# Fitting a Nanobody to the Helices of CHCHD7

A surface that mixes charged and nonpolar side chains poses a double problem: a binder must cover the nonpolar groups without stranding charges or hydrogen-bonding groups away from water. The target here, coiled-coil-helix-coiled-coil-helix domain-containing protein 7 (CHCHD7) from Diptera, offers such a surface, with aromatic rings, valine and methionine set among lysines, acids and asparagines.

Target sequence: MPRNPDAEKDNPCLKEQELSYKCLNKNNFNREACEVYFANYKNCKDFWHKIRSDRRSKGIAPYLPPVEEREAIKAEYMKSKPKQ

Starting nanobody: QVQLVESGGALVQPGGSLRLSCAASGRTFGTYAVRWYRQAPGKEREWVAYISLLGGSTLYEDSVKGRFTISRDDARNTVYLQMNSLKPEDTAVYYCAAGRLALSGEYDYWGQGTQVTVSS

Computed backbone of the complex, before any changes:
Amino acid sequence: MPRNPDAEKDNPCLKEQELSYKCLNKNNFNREACEVYFANYKNCKDFWHKIRSDRRSKGIAPYLPPVEEREAIKAEYMKSKPKQ
Amino acid sequence: QVQLVESGGALVQPGGSLRLSCAASGRTFGTYAVRWYRQAPGKEREWVAYISLLGGSTLYEDSVKGRFTISRDDARNTVYLQMNSLKPEDTAVYYCAAGRLALSGEYDYWGQGTQVTVSS
């Protein structure tokens, strides 16, 4: 059976989630050893929650951007963030 | 506290290559996302490339995509920017910046910069 192609569609942080799970397995489920992976996953979720919220406020559906737009959206965020 | 030092900047002919390094002292670099910026004389500093915590993802500004590659070696506490097919418009001081959060938050630390000059 092929992997579910919709997992990435619905979860823009799938890779970050998988990295967290991989860390737990490697470290016998010691959560303290994996805190940076959890932070990475949370920051990814926070970013996309903000994007989804902004698009909802502007009436731009779908609120979670399609997979093919996500790289461009992240790149634009990098260009617009001030160095501070 | 983390101190960042860029190195590898040089004078190179168009079409040439350089590898820049951003080395960190102090805390483990693997907990930081790292960005490269560049600033040409008289211009605003512009973002060039990004690498997430743990090397999970990379992003590039359109004008360098396909020519520049960002990578990290967490065992050496170093992030690299491989620059190929260099053009005169790549001439700038290149800076690395490290932040604690992946896609959000502010940058905590900056390097001093390294000069790249592309000229015949």
């Amino acid at each position: 059976m092929p992997r579910n192609p919709d997992a990435e569609k619905d979860n823009p942080c799938l890779k970050e989630q998988e990295l967290s799970y991989k860390c737990l397995n490697k470290n016998n489920f010691n959560r303290e050893a994996c805190e940076v992976y959890f932070a990475n996953y949370k920051n990814c979720k926070d970013f996309w929650h903000k994007i989804r919220s902004d698009r909802r406020s502007k009436g731009i559906a779908p609120y979670l951007p399609p997979v093919e737009e996500r790289e461009a959206i992240k790149a634009e965020y990098m260009k617009s963030k001030p160095k501070q | 506290q983390v101190q960042l030092v860029e190195s590898g900047g040089a004078l190179v002919q168009p079409g040439g290559s350089l590898r820049l390094s951003c080395a960190a002292s102090g805390r483990t670099f693997g907990t930081y996302a790292v960005r490269w910026y560049r600033q040409a004389p008289g211009k605003e500093r512009e973002w060039v490339a990004y690498i997430s915590l743990l090397g999970g993802s990379t992003l590039y500004e359109d004008s360098v995509k396909g020519r520049f590659t960002i990578s990290r070696d967490d065992a050496r506490n170093t992030v690299y920017l491989q620059m190929n097919s260099l053009k005169p418009e790549d001439t700038a001081v290149y800076y690395c910046a490290a932040g604690r959060l992946a896609l959000s938050g502010e940058y905590d630390y900056w390097g001093q910069g390294t000069q790249v000059t592309v000229s015949s």

Residues are numbered sequentially along each chain, without an antibody scheme. All structures and rankings are computed, and none comes from an experiment.

At the start, the binder's second recognition loop, CDR2, meets target Val36, Tyr37 and Asn40 and also reaches Glu71, Lys74 and Met78. CDR3 lies against target Asn43 and Phe47, while CDR1 and the framework add further contacts. Each mutant is built on the template, the best design so far, and replaces it only by ranking better.

## 1. Positions 54, 59 and 102

Changing binder leucines 54 and 59 to lysine and alanine 102 to glycine gives a mutant that ranks far worse. In the template, Leu54 rests on target Val36 and Tyr37, and Leu59 on Glu71, Lys74 and Met78. The mutant cannot be placed reliably. Burying charges is a plausible cost, though the glycine may also loosen CDR3.

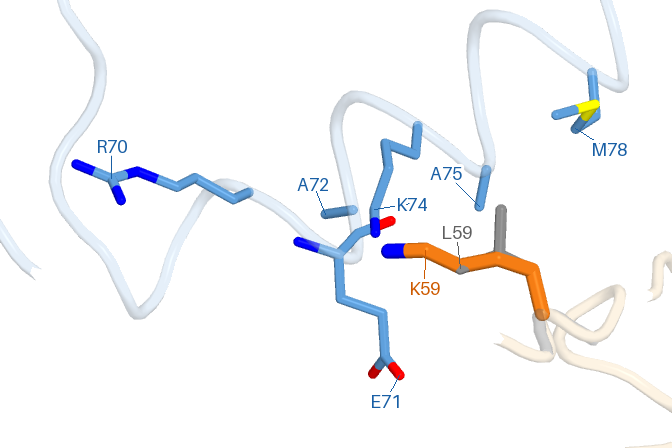
Leucine 59 to lysine, overlaid on the template pose near Glu71, Lys74 and Met78, with the old side chain gray, the new orange and target residues blue. Each close-up shows one of several predicted models, with close polar atoms joined by dashes; the text follows the consensus of the predictions, so the two can differ.

## 2. Positions 53 and 103

Mutating leucine 53 to tryptophan and leucine 103 to serine ranks far worse. These binder leucines lie against target Asn40 and Phe47 respectively, and no convincing complex emerges without them. Crowding in CDR2 or lost nonpolar surface in CDR3 could be responsible.

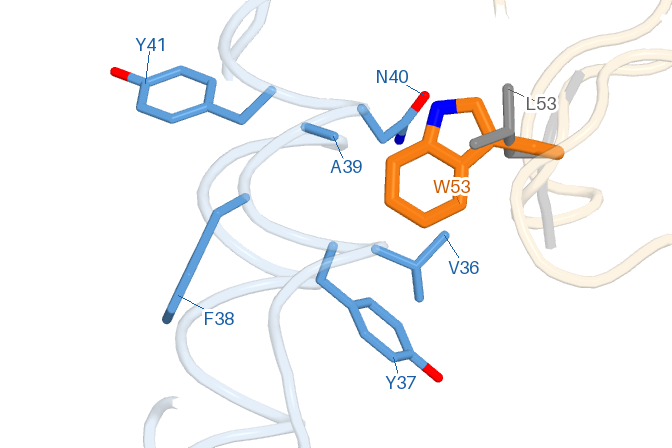
Leucine 53 to tryptophan, overlaid on the template pose near target Val36, Ala39 and Asn40.

## 3. Positions 33, 102 and 104

With alanine 33 to proline, alanine 102 to serine and serine 104 to isoleucine, the binder ranks better. Three marginal positions now engage: Pro33 in CDR1 meets target Asn43, while in CDR3 Ser102 meets Asp46 and Ile104 covers Tyr77 and Met78, natural partners for a hydrocarbon side chain.

The pose shifts. Binder Leu101 takes over target Phe47 from Leu103 and gains a backbone hydrogen bond to Tyr77, while binder Leu59 leaves Met78. Credit cannot be divided, and all three mutations enter the template.

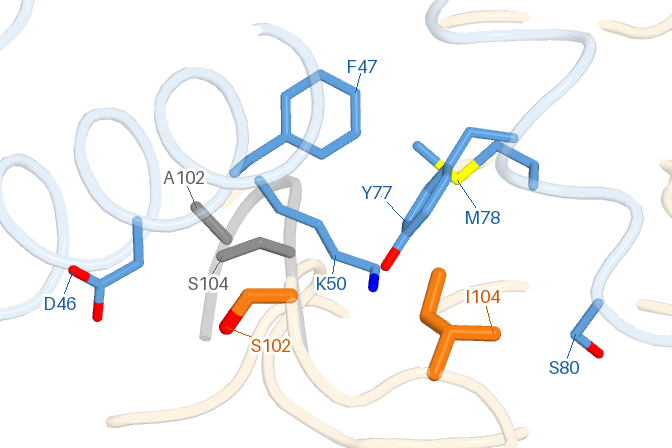
Alanine 102 to serine and serine 104 to isoleucine near target Asp46, Tyr77 and Met78, with the old binder overlaid on the new pose.

## 4. Positions 56 and 100

The pairing of glycine 56 to aspartate with arginine 100 to isoleucine ranks far worse. Binder Gly56 makes a backbone hydrogen bond to target Lys15, and Arg100 sits near target Lys42. Removing that like-charge pair might seem helpful, yet the mutant has no dependable pose, and the contacts do not explain why.

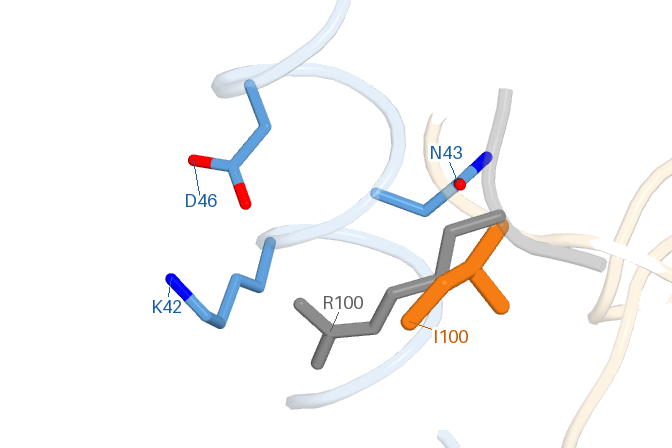
Arginine 100 to isoleucine, overlaid on the template pose near target Lys42, Asn43 and Asp46.

## 5. Positions 50 and 54

Tyrosine 50 to aspartate plus leucine 54 to phenylalanine, both in CDR2, ranks far worse. The template's Tyr50 covers target Met78, and its Leu54 fits against Val36, Tyr37 and Asn40. Placement becomes uncertain, perhaps because a carboxylate suits methionine poorly or the phenyl ring is too large.

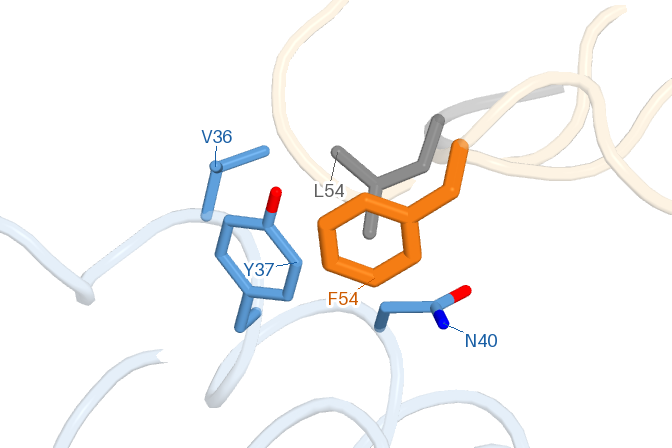
Leucine 54 to phenylalanine, overlaid on the template pose near target Val36, Tyr37 and Asn40.

## 6. Positions 54 and 101

The mutant carrying leucine 54 to isoleucine and leucine 101 to phenylalanine ranks worse. Binder Ile54 keeps the same partners, and Phe101 reaches beyond target Phe47 to Lys74, Tyr77 and Met78. However, backbone hydrogen bonds from position 101 to target Asn43 and from Gly56 to target Lys15 disappear. Wider packing apparently does not make up for what is disturbed.

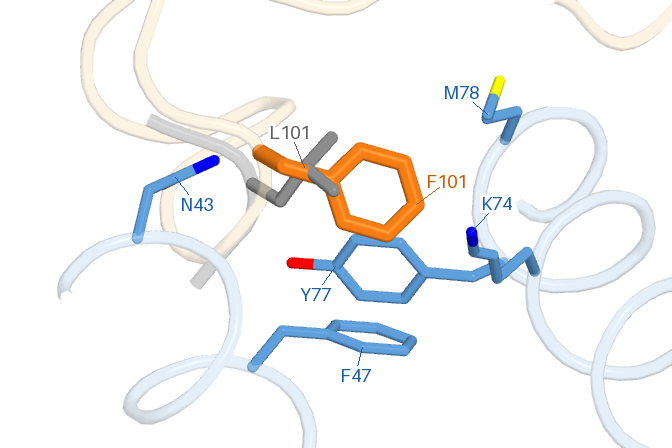
Leucine 101 to phenylalanine among target Asn43, Phe47, Lys74, Tyr77 and Met78.

## 7. Position 30

Glycine 30 to serine, alone in CDR1, ranks better. Either residue only grazes target Val36, although binder Leu101 gains contact with target Lys74. Local contacts offer no explanation, so the effect may be indirect. Ser30 joins the template.

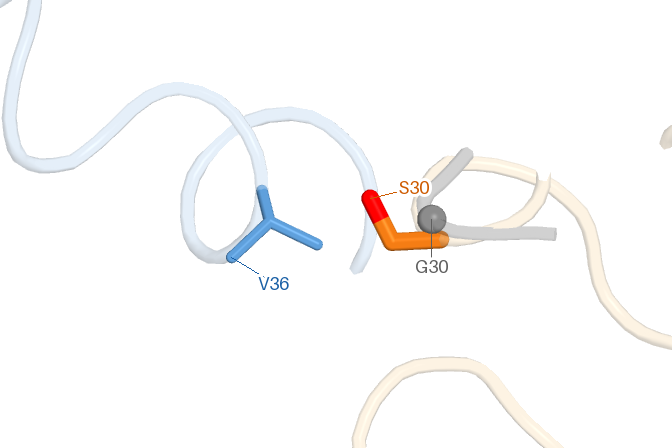
Glycine 30 to serine near target Val36.

## 8. Positions 50 and 104

Together, tyrosine 50 to lysine and isoleucine 104 to tyrosine rank far worse. In the template, Tyr50 touches target Met78, and Ile104 now lies on Tyr77 and Lys81. The mutant finds no trustworthy arrangement. It brings positive charge toward a lysine-rich helix and adds bulk to CDR3, and either could interfere.

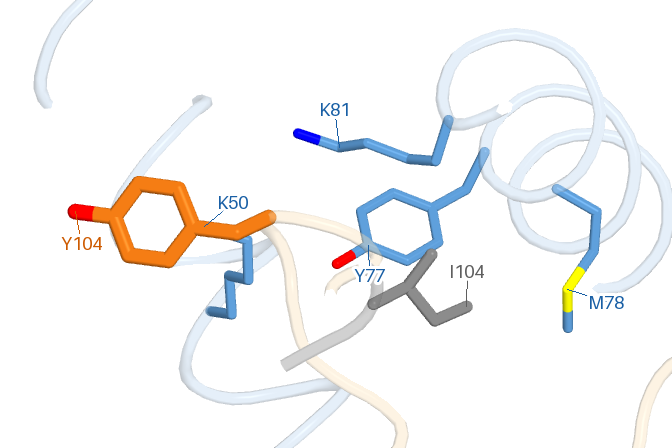
Isoleucine 104 to tyrosine, overlaid on the template pose near target Tyr77, Met78 and Lys81.

## 9. Positions 101 and 104

Combining leucine 101 to phenylalanine with isoleucine 104 to serine ranks far worse. Binder position 101 trades target Phe47, Lys74 and Met78 for Asp46, keeping its backbone bond to Asn43 but losing that to Tyr77. Ser104 holds no steady contact, and binder Leu53 and Ser102 each lose a partner. Despite a new hydrogen bond from Ser57 to target Lys74, the nonpolar core of the interface appears to come apart.

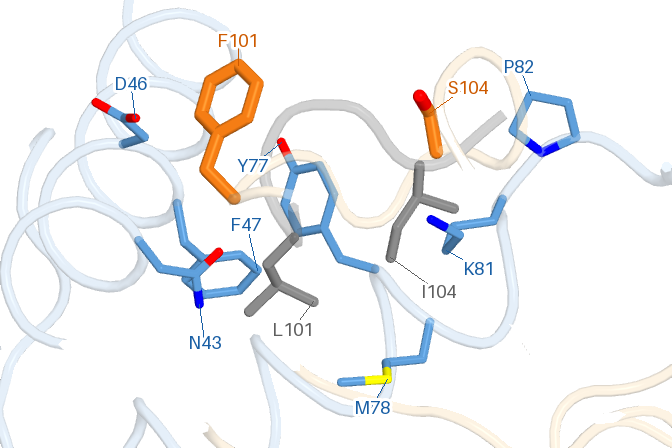
Leucine 101 to phenylalanine and isoleucine 104 to serine near target Asp46, Phe47, Tyr77 and Lys81.

## 10. Positions 30 and 56

Serine 30 to phenylalanine with glycine 56 to aspartate ranks better. Binder Phe30 has no stable target partner. Asp56 keeps the backbone bond to target Lys15, rests on Leu19 and hydrogen-bonds to Asn40, which may outweigh repulsion from nearby Glu16. Target Lys74 passes from binder Leu101 to Tyr50.

Both mutations enter the template, with their contributions unresolved. Since Asp56 is tolerated here, suspicion in mutant 4 falls on the change at Arg100.

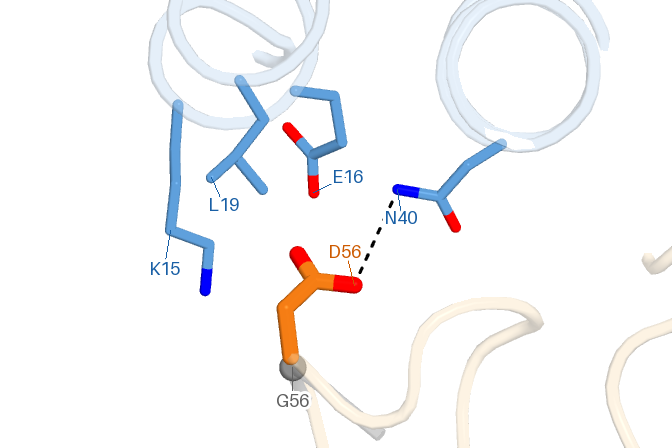
Glycine 56 to aspartate among target Lys15, Glu16, Leu19 and Asn40.

## 11. Positions 50, 56 and 101

A mutant with tyrosine 50 to glutamine, aspartate 56 to methionine and leucine 101 to tyrosine ranks far worse. Its position on the target is unresolved. It removes the ring against target Lys74 and Met78, gives up a hydrogen-bonding side chain near Asn40, and puts a phenol where leucine meets Phe47. Any of these could matter.

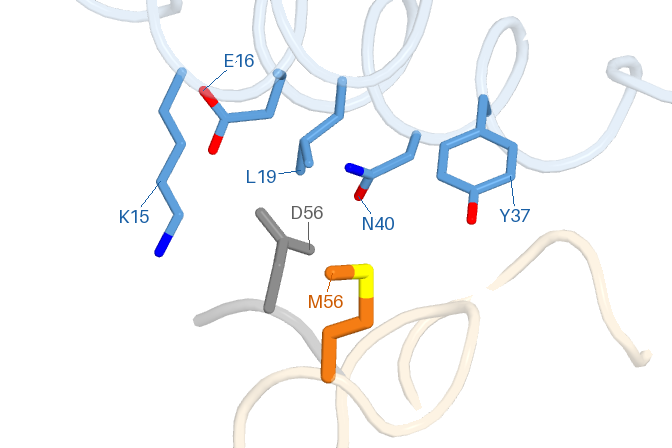
Aspartate 56 to methionine near target Lys15, Glu16, Leu19 and Asn40.

## 12. Position 59

On its own, leucine 59 to tyrosine ranks far worse. This CDR2 residue keeps target Glu71 and Lys74 but exchanges Ala75 for Met78. Binder Tyr50 loses Lys74 to Leu101, and Ser57 gains a hydrogen bond to target Lys15. The ring may disturb close packing on the helix, though these modest changes do not fully explain so large a fall.

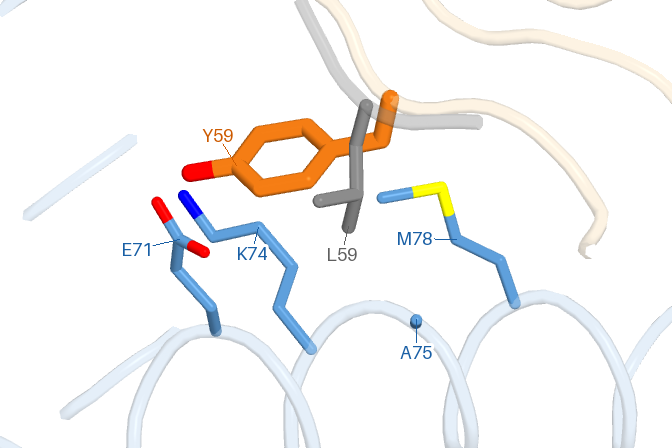
Leucine 59 to tyrosine beside target Glu71, Lys74, Ala75 and Met78.

## 13. Positions 50, 100 and 105

Changing tyrosine 50 to lysine, arginine 100 to threonine and glycine 105 to tryptophan ranks far worse. As with every mutant that replaces binder Tyr50, no reliable complex results. Lys50 in the binder could repel target Lys74, but the loss of Arg100 and the bulk added near the target's tail are also candidates.

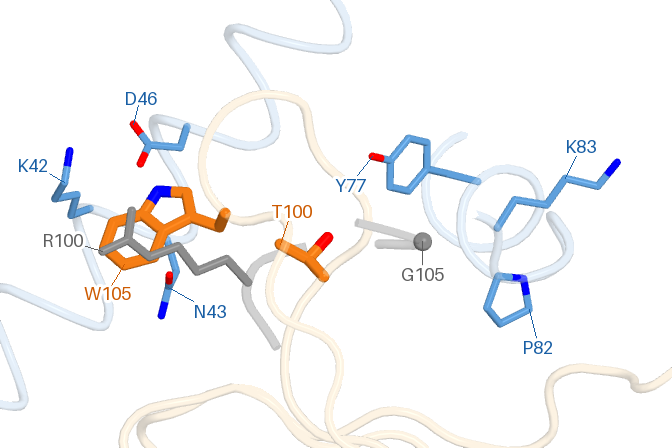
Glycine 105 to tryptophan and arginine 100 to threonine, overlaid on the template pose near target Lys42, Asp46, Pro82 and Lys83.

## 14. Positions 52 and 105

With serine 52 to tyrosine and glycine 105 to tryptophan, the binder ranks far worse. The template's Ser52 just brushes target Asn40, and its Gly105 skims Pro82, Lys83 and Gln84. The mutant has no well-defined pose, suggesting that light contact need not mean room for a ring.

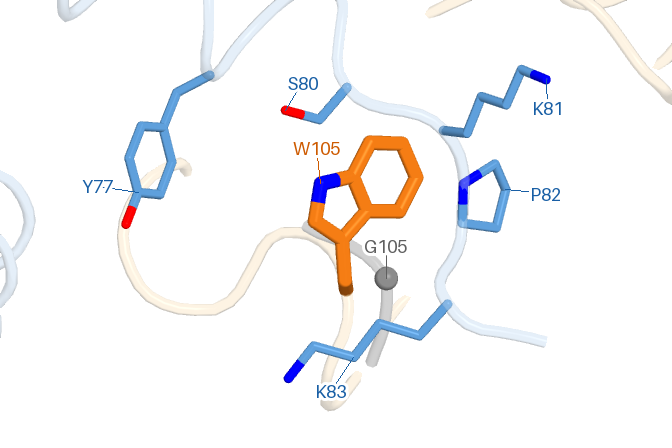
Glycine 105 to tryptophan near target Tyr77, Pro82 and Lys83.

## 15. Positions 56, 57 and 106

Aspartate 56 to glycine, serine 57 to tyrosine and glutamate 106 to leucine jointly rank far worse. Binder Gly56 gives up target Leu19 and Asn40 and scarcely reaches Lys15. Tyr57 gains target Lys74 as binder Tyr50 loses it, Leu106 finds no steady partner, and Ser102 leaves target Lys50. The result fits a useful role for Asp56 without isolating it.

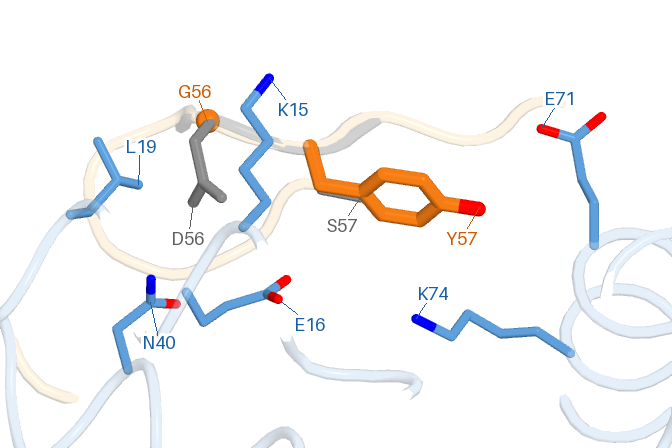
Aspartate 56 to glycine and serine 57 to tyrosine near target Lys15, Leu19, Asn40 and Lys74.

## 16. Position 102

The single mutation serine 102 to tyrosine ranks worse. This CDR3 position retains target Asp46 and Lys50 and adds Phe47, but loses its backbone hydrogen bond to Tyr77. As in mutant 6, a ring seems to gain packing at the expense of backbone geometry.

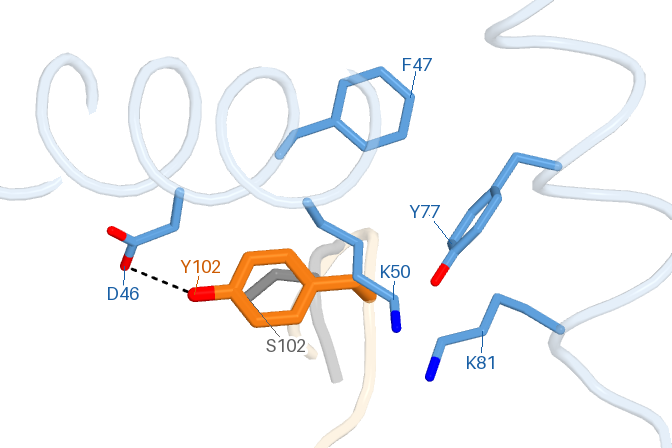
Serine 102 to tyrosine among target Asp46, Phe47, Lys50 and Tyr77.

## What the target asks of a binder

Mutant 10 is the best overall and ranks far better than the start, with a predicted interface of moderate confidence. It differs from the start by Phe30, Pro33, Asp56, Ser102 and Ile104.

Final sequence: QVQLVESGGALVQPGGSLRLSCAASGRTFFTYPVRWYRQAPGKEREWVAYISLLGDSTLYEDSVKGRFTISRDDARNTVYLQMNSLKPEDTAVYYCAAGRLSLIGEYDYWGQGTQVTVSS

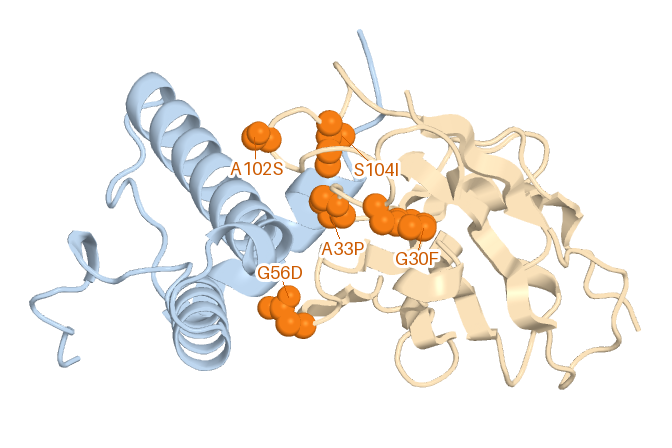
The final complex, with the target pale blue, the binder pale orange and side chains that differ from the start as orange spheres.

The predictions favor aliphatic side chains against the helices: binder Leu53 and Leu54 around target Val36 and Asn40, Leu59 along Glu71, Lys74 and Ala75, Leu101 on Phe47 and Met78, and Ile104 on Tyr77. The binder's Trp47 and Tyr50 supply aromatic cover for target Met78, whose backbone hydrogen-bonds to framework Tyr37.

Compact residues complete the favored fit. Binder Pro33 rests on target Asn43, Asp56 hydrogen-bonds to Lys15 and Asn40, and Ser102 joins Leu101 in backbone bonding to Tyr77. Binder Arg100 appears worth keeping despite its positively charged neighbor.

The predictions disfavor tyrosine at binder positions 59 and 102, each tested alone. Combined mutations argue, less directly, against replacing Tyr50, making the aliphatic contacts charged or polar, and adding rings at positions 52 to 54, 101, 104 or 105. Binding is expected to benefit more from close fit and preserved backbone hydrogen bonds than from added bulk.